Mutating a minibinder against a Klebsiella pneumoniae family 4 glycosyltransferase

The starting design was a 66-residue minibinder with two helices lying against its target, a glycosyltransferase family 4 protein from Klebsiella pneumoniae. All structures and binding outcomes here were computed, not measured.

Target sequence: PVVVNAIKQGENTQLTNKRVGFIGRLSEEKGFLEYCELAKNNRNYTFFAAGNYISEKEKERLSKFSNDANVNVLGYVTVEKFFNMVDIVILPIKWNEPFGRVVVESVLAGKLVISRKVGSLPELSQILPNIRLVDSLIDEFDEVVNSAVMSEVSEDVKKMFSPDNVANKYISAYKM

Starting binder: QRELLIKLFEKQLKFYIERKEEYEKAIENNDDDDDDDYYLEVEYDLEEAEEDLRFILRLFLAFLAQ

Backbone model:
Amino acid sequence: PVVVNAIKQGENTQLTNKRVGFIGRLSEEKGFLEYCELAKNNRNYTFFAAGNYISEKEKERLSKFSNDANVNVLGYVTVEKFFNMVDIVILPIKWNEPFGRVVVESVLAGKLVISRKVGSLPELSQILPNIRLVDSLIDEFDEVVNSAVMSEVSEDVKKMFSPDNVANKYISAYKM
Amino acid sequence: QRELLIKLFEKQLKFYIERKEEYEKAIENNDDDDDDDYYLEVEYDLEEAEEDLRFILRLFLAFLAQ
């Protein structure tokens, strides 16, 4: 459970410990079963899932897949804690969800994001670094991870996608 | 960059409208075949779409303040 501490102690440990994360509702609709299948096919990686099942019935049904795949289900954790535990974020959502705040947050946290070419990901990948779009997650995952070259997130990008300070200032001026 | 933000907004707005329609159909039909998990999933999907739409609007406002 303290993979983050091992990383802080040495880069060689970090380079050999490939930590993968999923964050969101643990449901078939969000691609959780595909995430578990990915984990079964890539046991040399450590897989985490942060989030909750929609019901106890779904937890009972879906937990056997995560157990079989050795996915570490964390339950609810803060986004900060989640990002401290993983290097790669997987978004295996199959339907045309156009925008993912998680994508933006993951990139800003310095993570490699692997997802499909759906929703707004083609547009986001033009603006944000470290996004890889695949046709088949299971077939392409290992090669994408091993070939990825990470870019630092520029200060301009950080400012663009961290609107709270700018938006709060703008809203406060409006209220005056 | 402005064009990309507008495109992100348009896609998210369309998605939000679709989720709202799905939610309204779920409530209106009140079908015995629908289980509680489906209804909850539809409701959470709408909530997430609303949050994402608000996020994109804040990005747009921040861009305009530059």

On helix 1, binder L4, K7, L8 and K11 gathered around target E123, while binder F15 rested on target E97 and P98. Helix 2 ran from target I54, past the basic target residues R25, K30 and R101, which it met with acidic side chains, to a hydrophobic stretch at target F99, V104 and F161.

1. The predicted effect of Q1V with R19N on binding was negative. Binder Q1 had only grazed target I127 and M160, and binder V1, R19 and N19 had no steady partners. Binder E48 lost its salt bridge to target R25, but the mutated sites themselves offered little explanation.

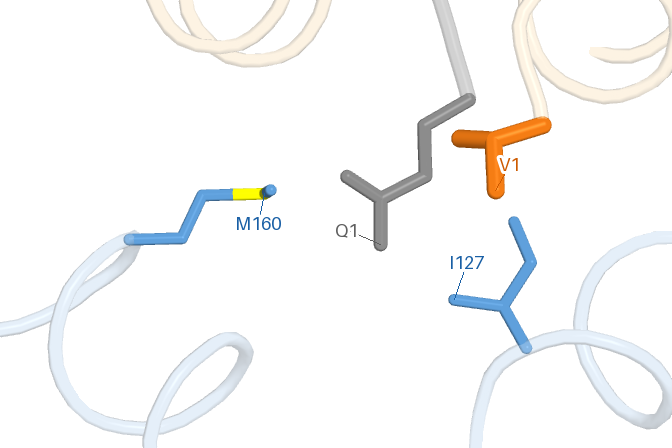
Q1V, with the old side chain gray, the new one orange, and target I127 and M160 blue. Each close-up shows one of several predicted models, with close polar atoms joined by dashes; some don't hold up in repeat predictions, and the text doesn't count them.

2. After L8Y, D37Y, E51Y and F55S, the modelled interface was plausibly less stable. The mutations replaced two hydrophobic packing residues and two acids that had paired with target K57 and R101. The variant could not be placed reliably, so its new contacts were unknown.

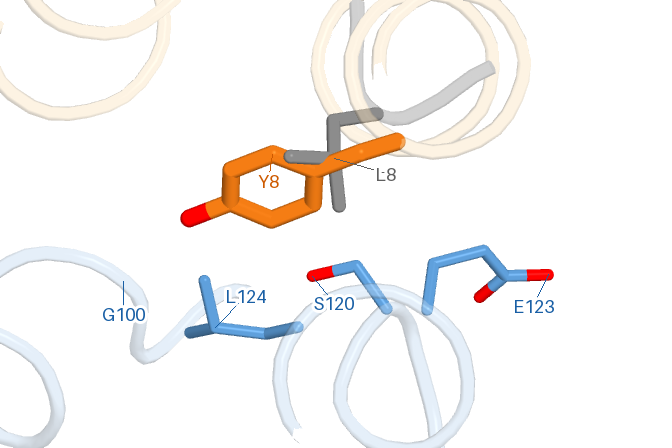
L8Y beside target G100, S120, E123 and L124.

3. Relative to the parent sequence, E48K with E51D was predicted to reduce binding. Binder position 48 traded salt bridges with target R25 and K30 for one with target E97, and the shorter D51 let go of target R101. Relieving the repulsion near target E97 apparently did not offset the losses.

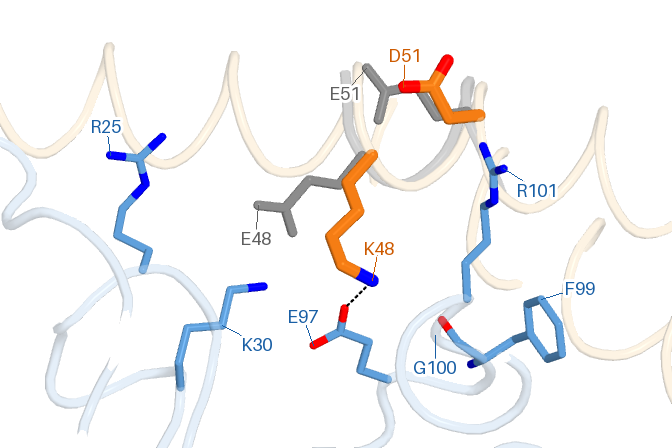
E48K and E51D near target R25, K30, E97 and R101.

4. K7Y with E48W had a negative computed effect on binding. Binder Y7 hydrogen-bonded to target E123 in place of a salt bridge, while W48 gave up target R25 and K30 and merely brushed target R101 and V102. Lost charge pairing and thinner helix 1 packing may both have contributed.

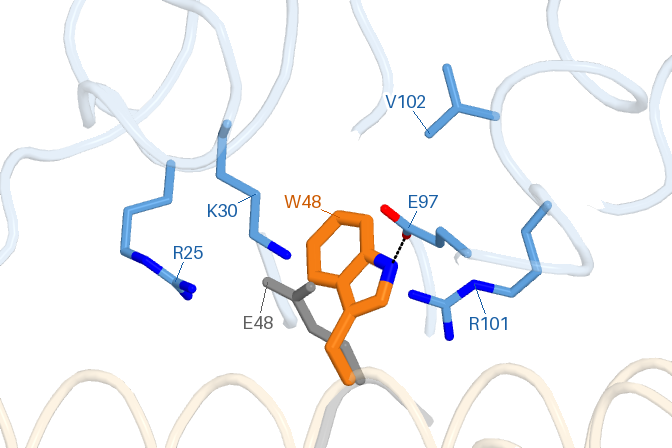
E48W among target R25, K30, E97, R101 and V102.

5. With L59V, the predicted interface was plausibly more stable, and this variant became the parent sequence. Valine kept leucine's contact with target F161, and binder F55 now reached that ring too, although binder K7 lost its bridge to target E123. The smaller side chain may have let the helix settle closer.

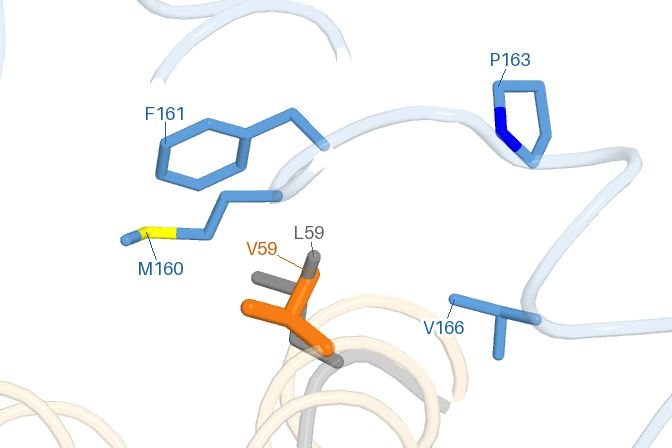
L59V beside target M160, F161, P163 and V166.

6. The K11H, Q12L, L40V and L61F variant was expected to weaken binding. Binder H11 lay against target S120 without lysine's bonds to target E123 and the G119 backbone, and L12 lost glutamine's hydrogen bond to the target F99 backbone. Binder V40 still met target I54, but F61 lost leucine's contact with target Y170. No single cause was isolated.

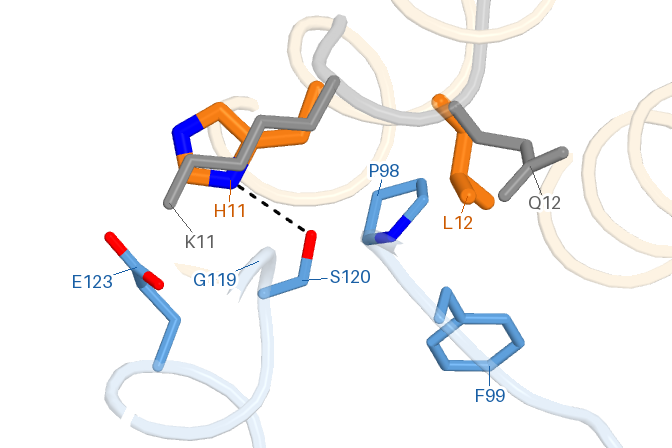
K11H and Q12L near target P98, F99, G119, S120 and E123.

7. The modelled effect of K11Q with D45Y on binding was negative. Binder Q11 hydrogen-bonded to target S120 and E123, and Y45 to target S27, but both positions lost their salt bridges. Binder E41 and E48 also stopped pairing with target R25. Neutral hydrogen bonds seemed a poor exchange here.

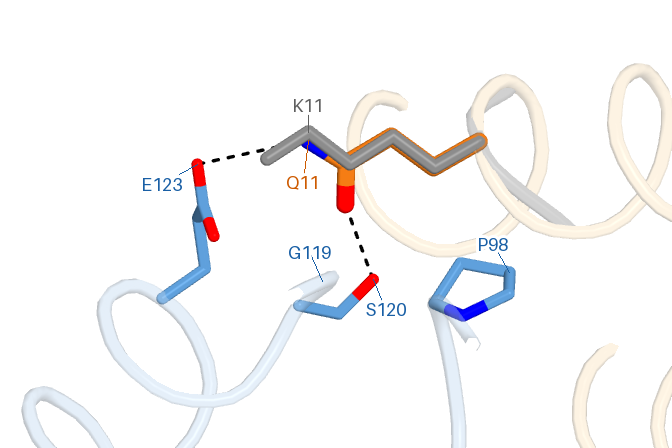
K11Q beside target P98, G119, S120 and E123.

8. After Y44M, E51Q, D52W and V59N, the computed interface was plausibly far less stable. Binder M44 kept tyrosine's partners, but Q51 and W52 contacted target R101 without the former salt bridges. Polar N59 only skimmed target F161, and binder F55 came off target F99 and R101, suggesting disrupted hydrophobic packing.

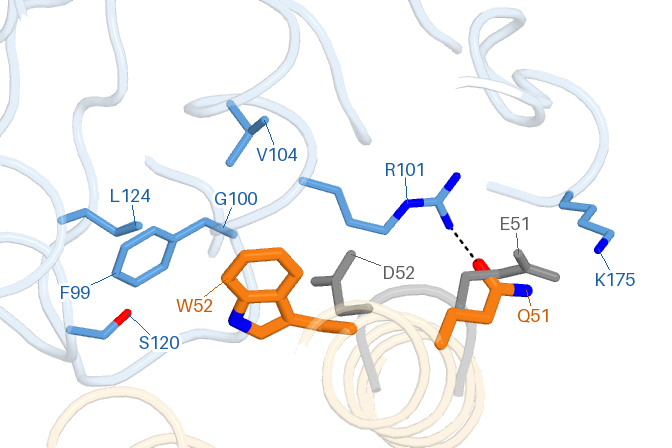
D52W and E51Q near target F99, G100, R101 and V104.

9. E51D alone did essentially nothing to predicted binding and was not kept. Aspartate, one carbon shorter, lost the salt bridge to target R101, so that pair looked dispensable. This pointed to E48K as the likelier problem in variant 3, though the parent sequence differed.

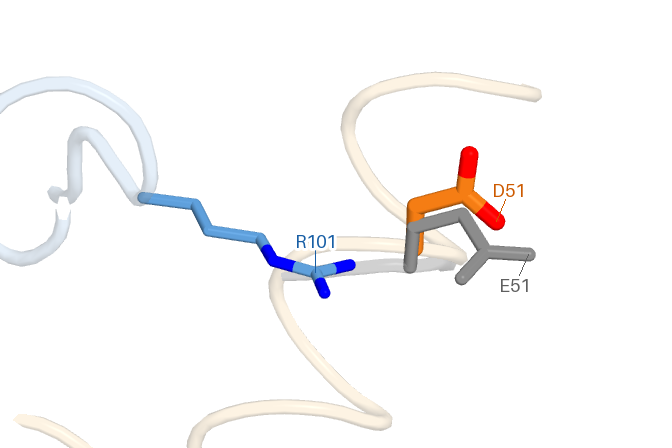
E51D beside target R101.

10. The predicted effect of F15L with E51R on binding was neutral, and neither was kept. Binder L15 held target P98 but not E97, R51 found no steady partner, and binder E48 lost its bridge to target R25. Position 51 seemed to tolerate even a reversed charge.

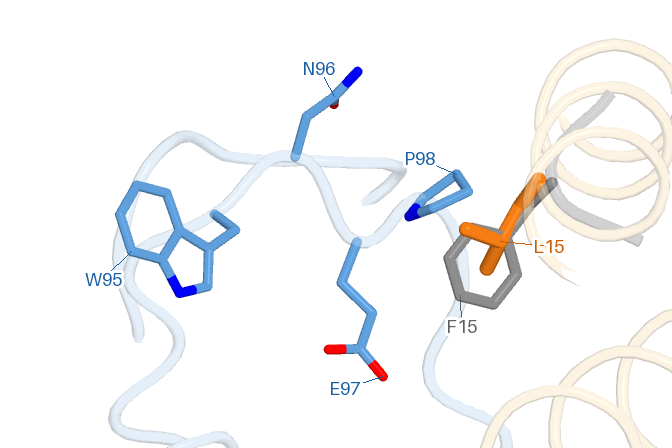
F15L near target W95, N96, E97 and P98.

11. Q1M with L8V left the modelled interface plausibly more stable, and both were carried forward. Binder M1 settled onto target I127 and M160, a hydrophobic surface that glutamine had hardly reached, while V8 retained leucine's partners. Binder L5 and F63 joined the same patch. Fuller coverage there was a reasonable explanation, though neither mutation was tried alone.

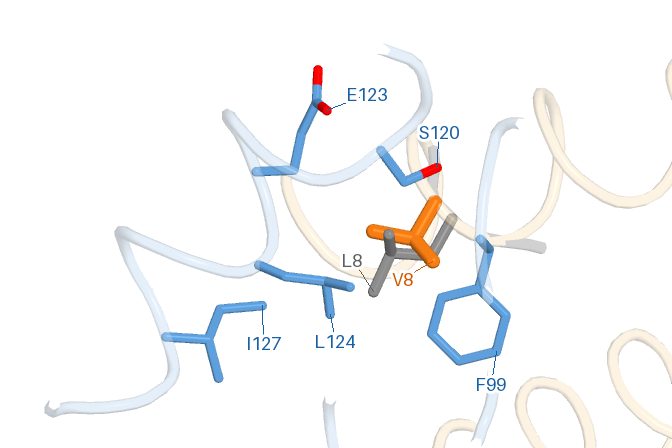
L8V among target F99, S120, E123, L124 and I127.

12. Against the new parent sequence, F15Y did essentially nothing to computed binding and was dropped. Both rings lay on target N96, E97 and P98, and the added hydroxyl gained no hydrogen bond.

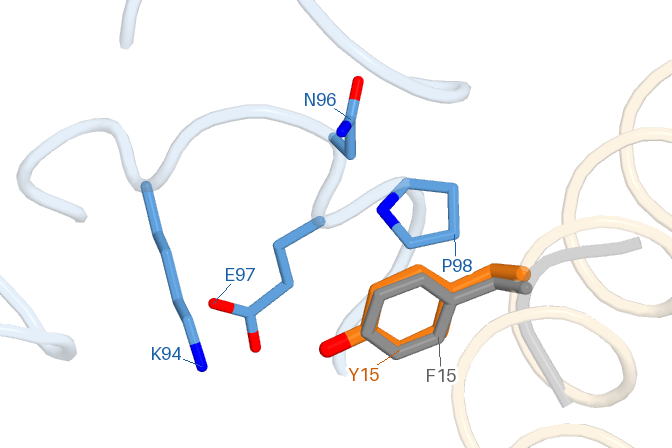
F15Y near target K94, N96, E97 and P98.

13. The expected effect of L5Q, K11R, Q12G and F63M on binding was strongly negative. Binder Q5 lost target I127, and R11 kept the bridge to target E123 but not the bond to the target G119 backbone. Binder M63 still met target M160. G12 made no lasting contact, and glycine may also have loosened helix 1.

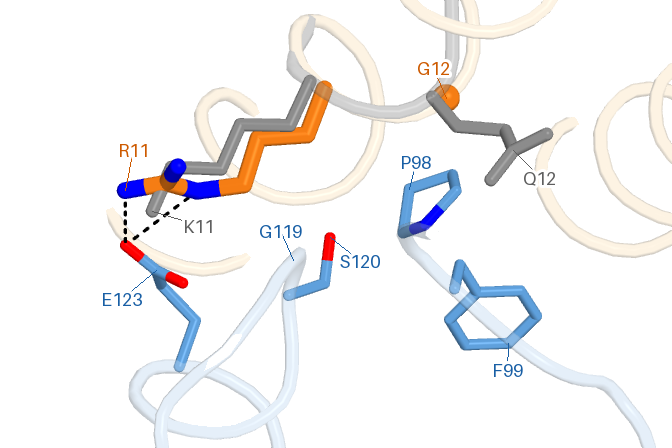
K11R and Q12G beside target P98, F99, G119, S120 and E123.

14. After D52N, the predicted interface was plausibly as stable as before, and the parent sequence stayed. The amide replaced a salt bridge to target R101 with hydrogen bonds to the backbone of target F99 and R101, apparently an even trade.

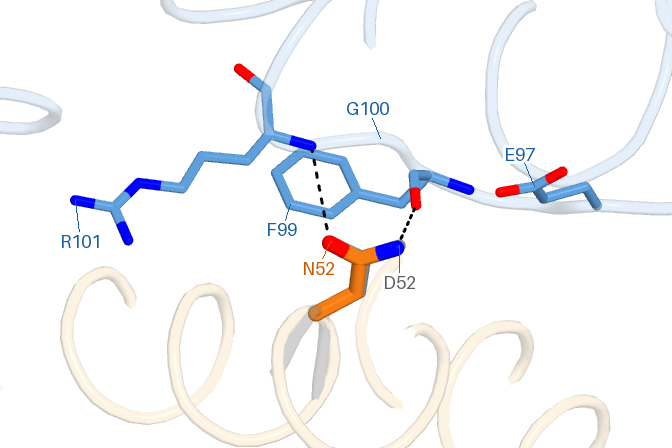
D52N near target E97, F99, G100 and R101.

15. The Y44D, E51D, I56F and A62G variant was predicted to improve binding and became the parent sequence. Binder I56 had lacked a steady contact in the previous parent, whereas F56 reached target G100, R101, V104 and L124. Binder D44 exchanged tyrosine's packing for a salt bridge to target R25, while D51 and G62 made little or no contact. Elsewhere, binder Q12 bonded to target S120 and binder R19 paired with target E97. The new ring and charge pairs were plausible contributors, but their shares could not be separated.

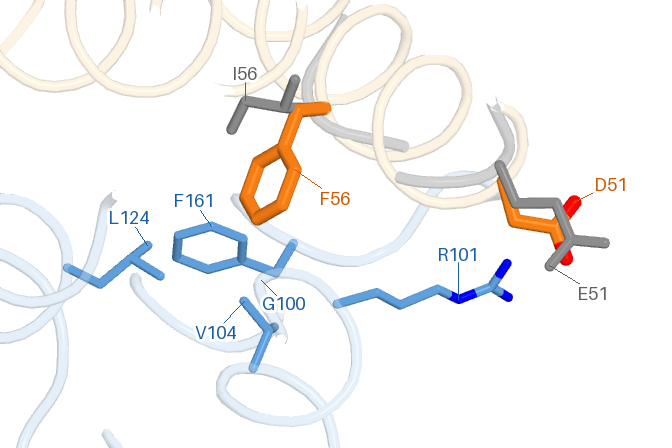
I56F and E51D among target G100, R101, V104, L124 and F161.

16. Together, L4R, D37M, E48L and F55E had a strongly negative modelled effect on binding. Binder E55 paired with target R101 but abandoned target V104 and F161, and L48 lost the bridge to target K30. Binder R4 left target E123, and M37 lost the hydrogen bond to target S55. Putting charges at hydrophobic positions probably accounted for part of the drop.

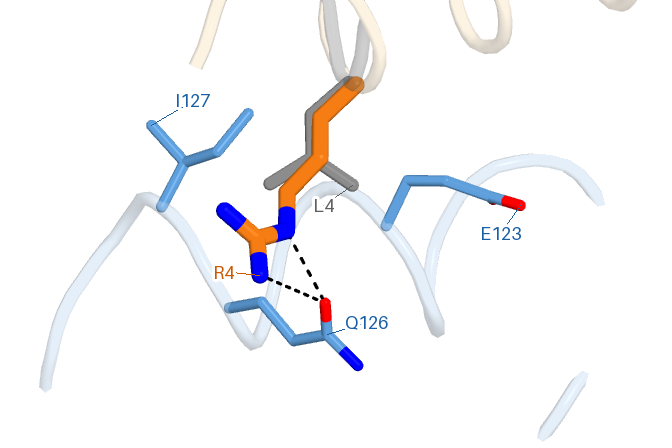
L4R beside target E123, Q126 and I127.

17. With L4V, K11N, E41K and F56S, the computed interface was plausibly less stable. Binder K41 gained salt bridges to target E29 and E58, although it sat near the like-charged target R61. Meanwhile, binder S56 lost all the ring's packing, N11 traded target G119 and E123 for S120, and V4 no longer reached target Q126. Those losses presumably outweighed the new pairs.

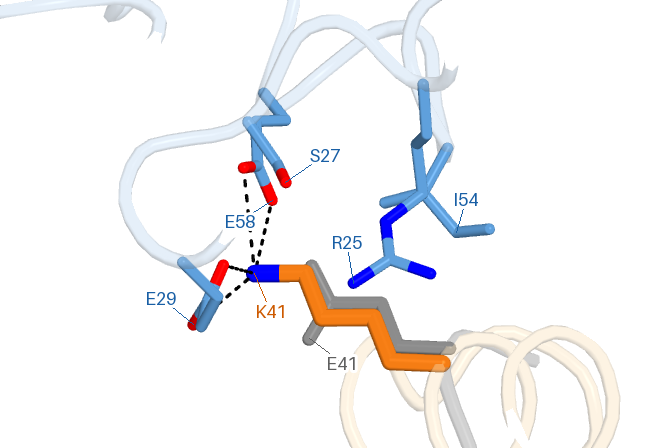
E41K near target R25, S27, E29, I54 and E58.

18. E41V made essentially no difference to predicted binding and was not adopted. Valine kept the contact with target I54 and dropped target R25. Binder E41 had formed no salt bridge in this parent sequence, which may explain why its charge was expendable.

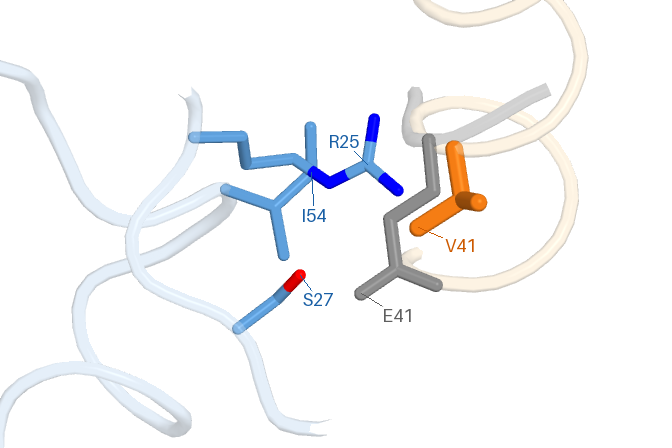
E41V beside target R25, S27 and I54.

The best design overall was variant 15, carrying Q1M, L8V, Y44D, E51D, I56F, L59V and A62G. It was predicted to bind far better than the start, with a confidently modelled interface.

Final binder: MRELLIKVFEKQLKFYIERKEEYEKAIENNDDDDDDDYYLEVEDDLEEAEDDLRFFLRVFLGFLAQ

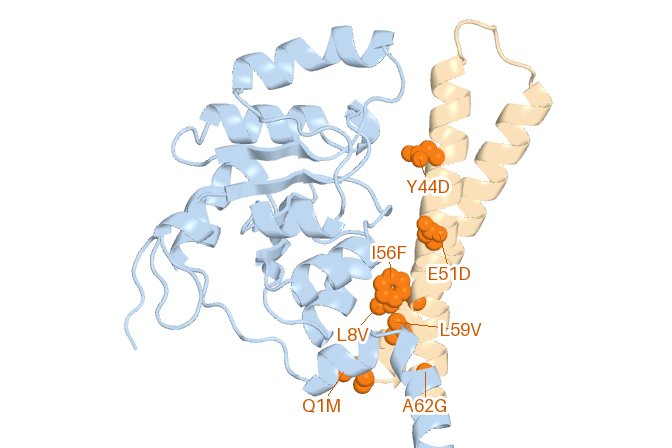
The final complex, with the target pale blue, the binder pale orange and side chains that differ from the start as orange spheres.

The predictions favored hydrophobic coverage of two target patches. Binder M1, L4, L5 and V8 covered the surface around target L124, I127 and M160, while aromatic F55 and F56 and compact V59 covered the area around target R101, V104 and F161. Among polar contacts, they favored lysine at binder 11, engaging target E123 and the G119 backbone, glutamine at binder 12, and acids at binder 44, 45 and 48 facing target R25 and K30. Binder positions 15, 41, 51 and 52 each tolerated some substitution.

The changes to avoid, on these predictions, were polar or charged residues at binder 4, 5, 55, 56 and 59, replacement of K11 or E48, and glycine at 12. Most of that evidence came from combined mutations, and L59V was the only predicted gain shown on its own.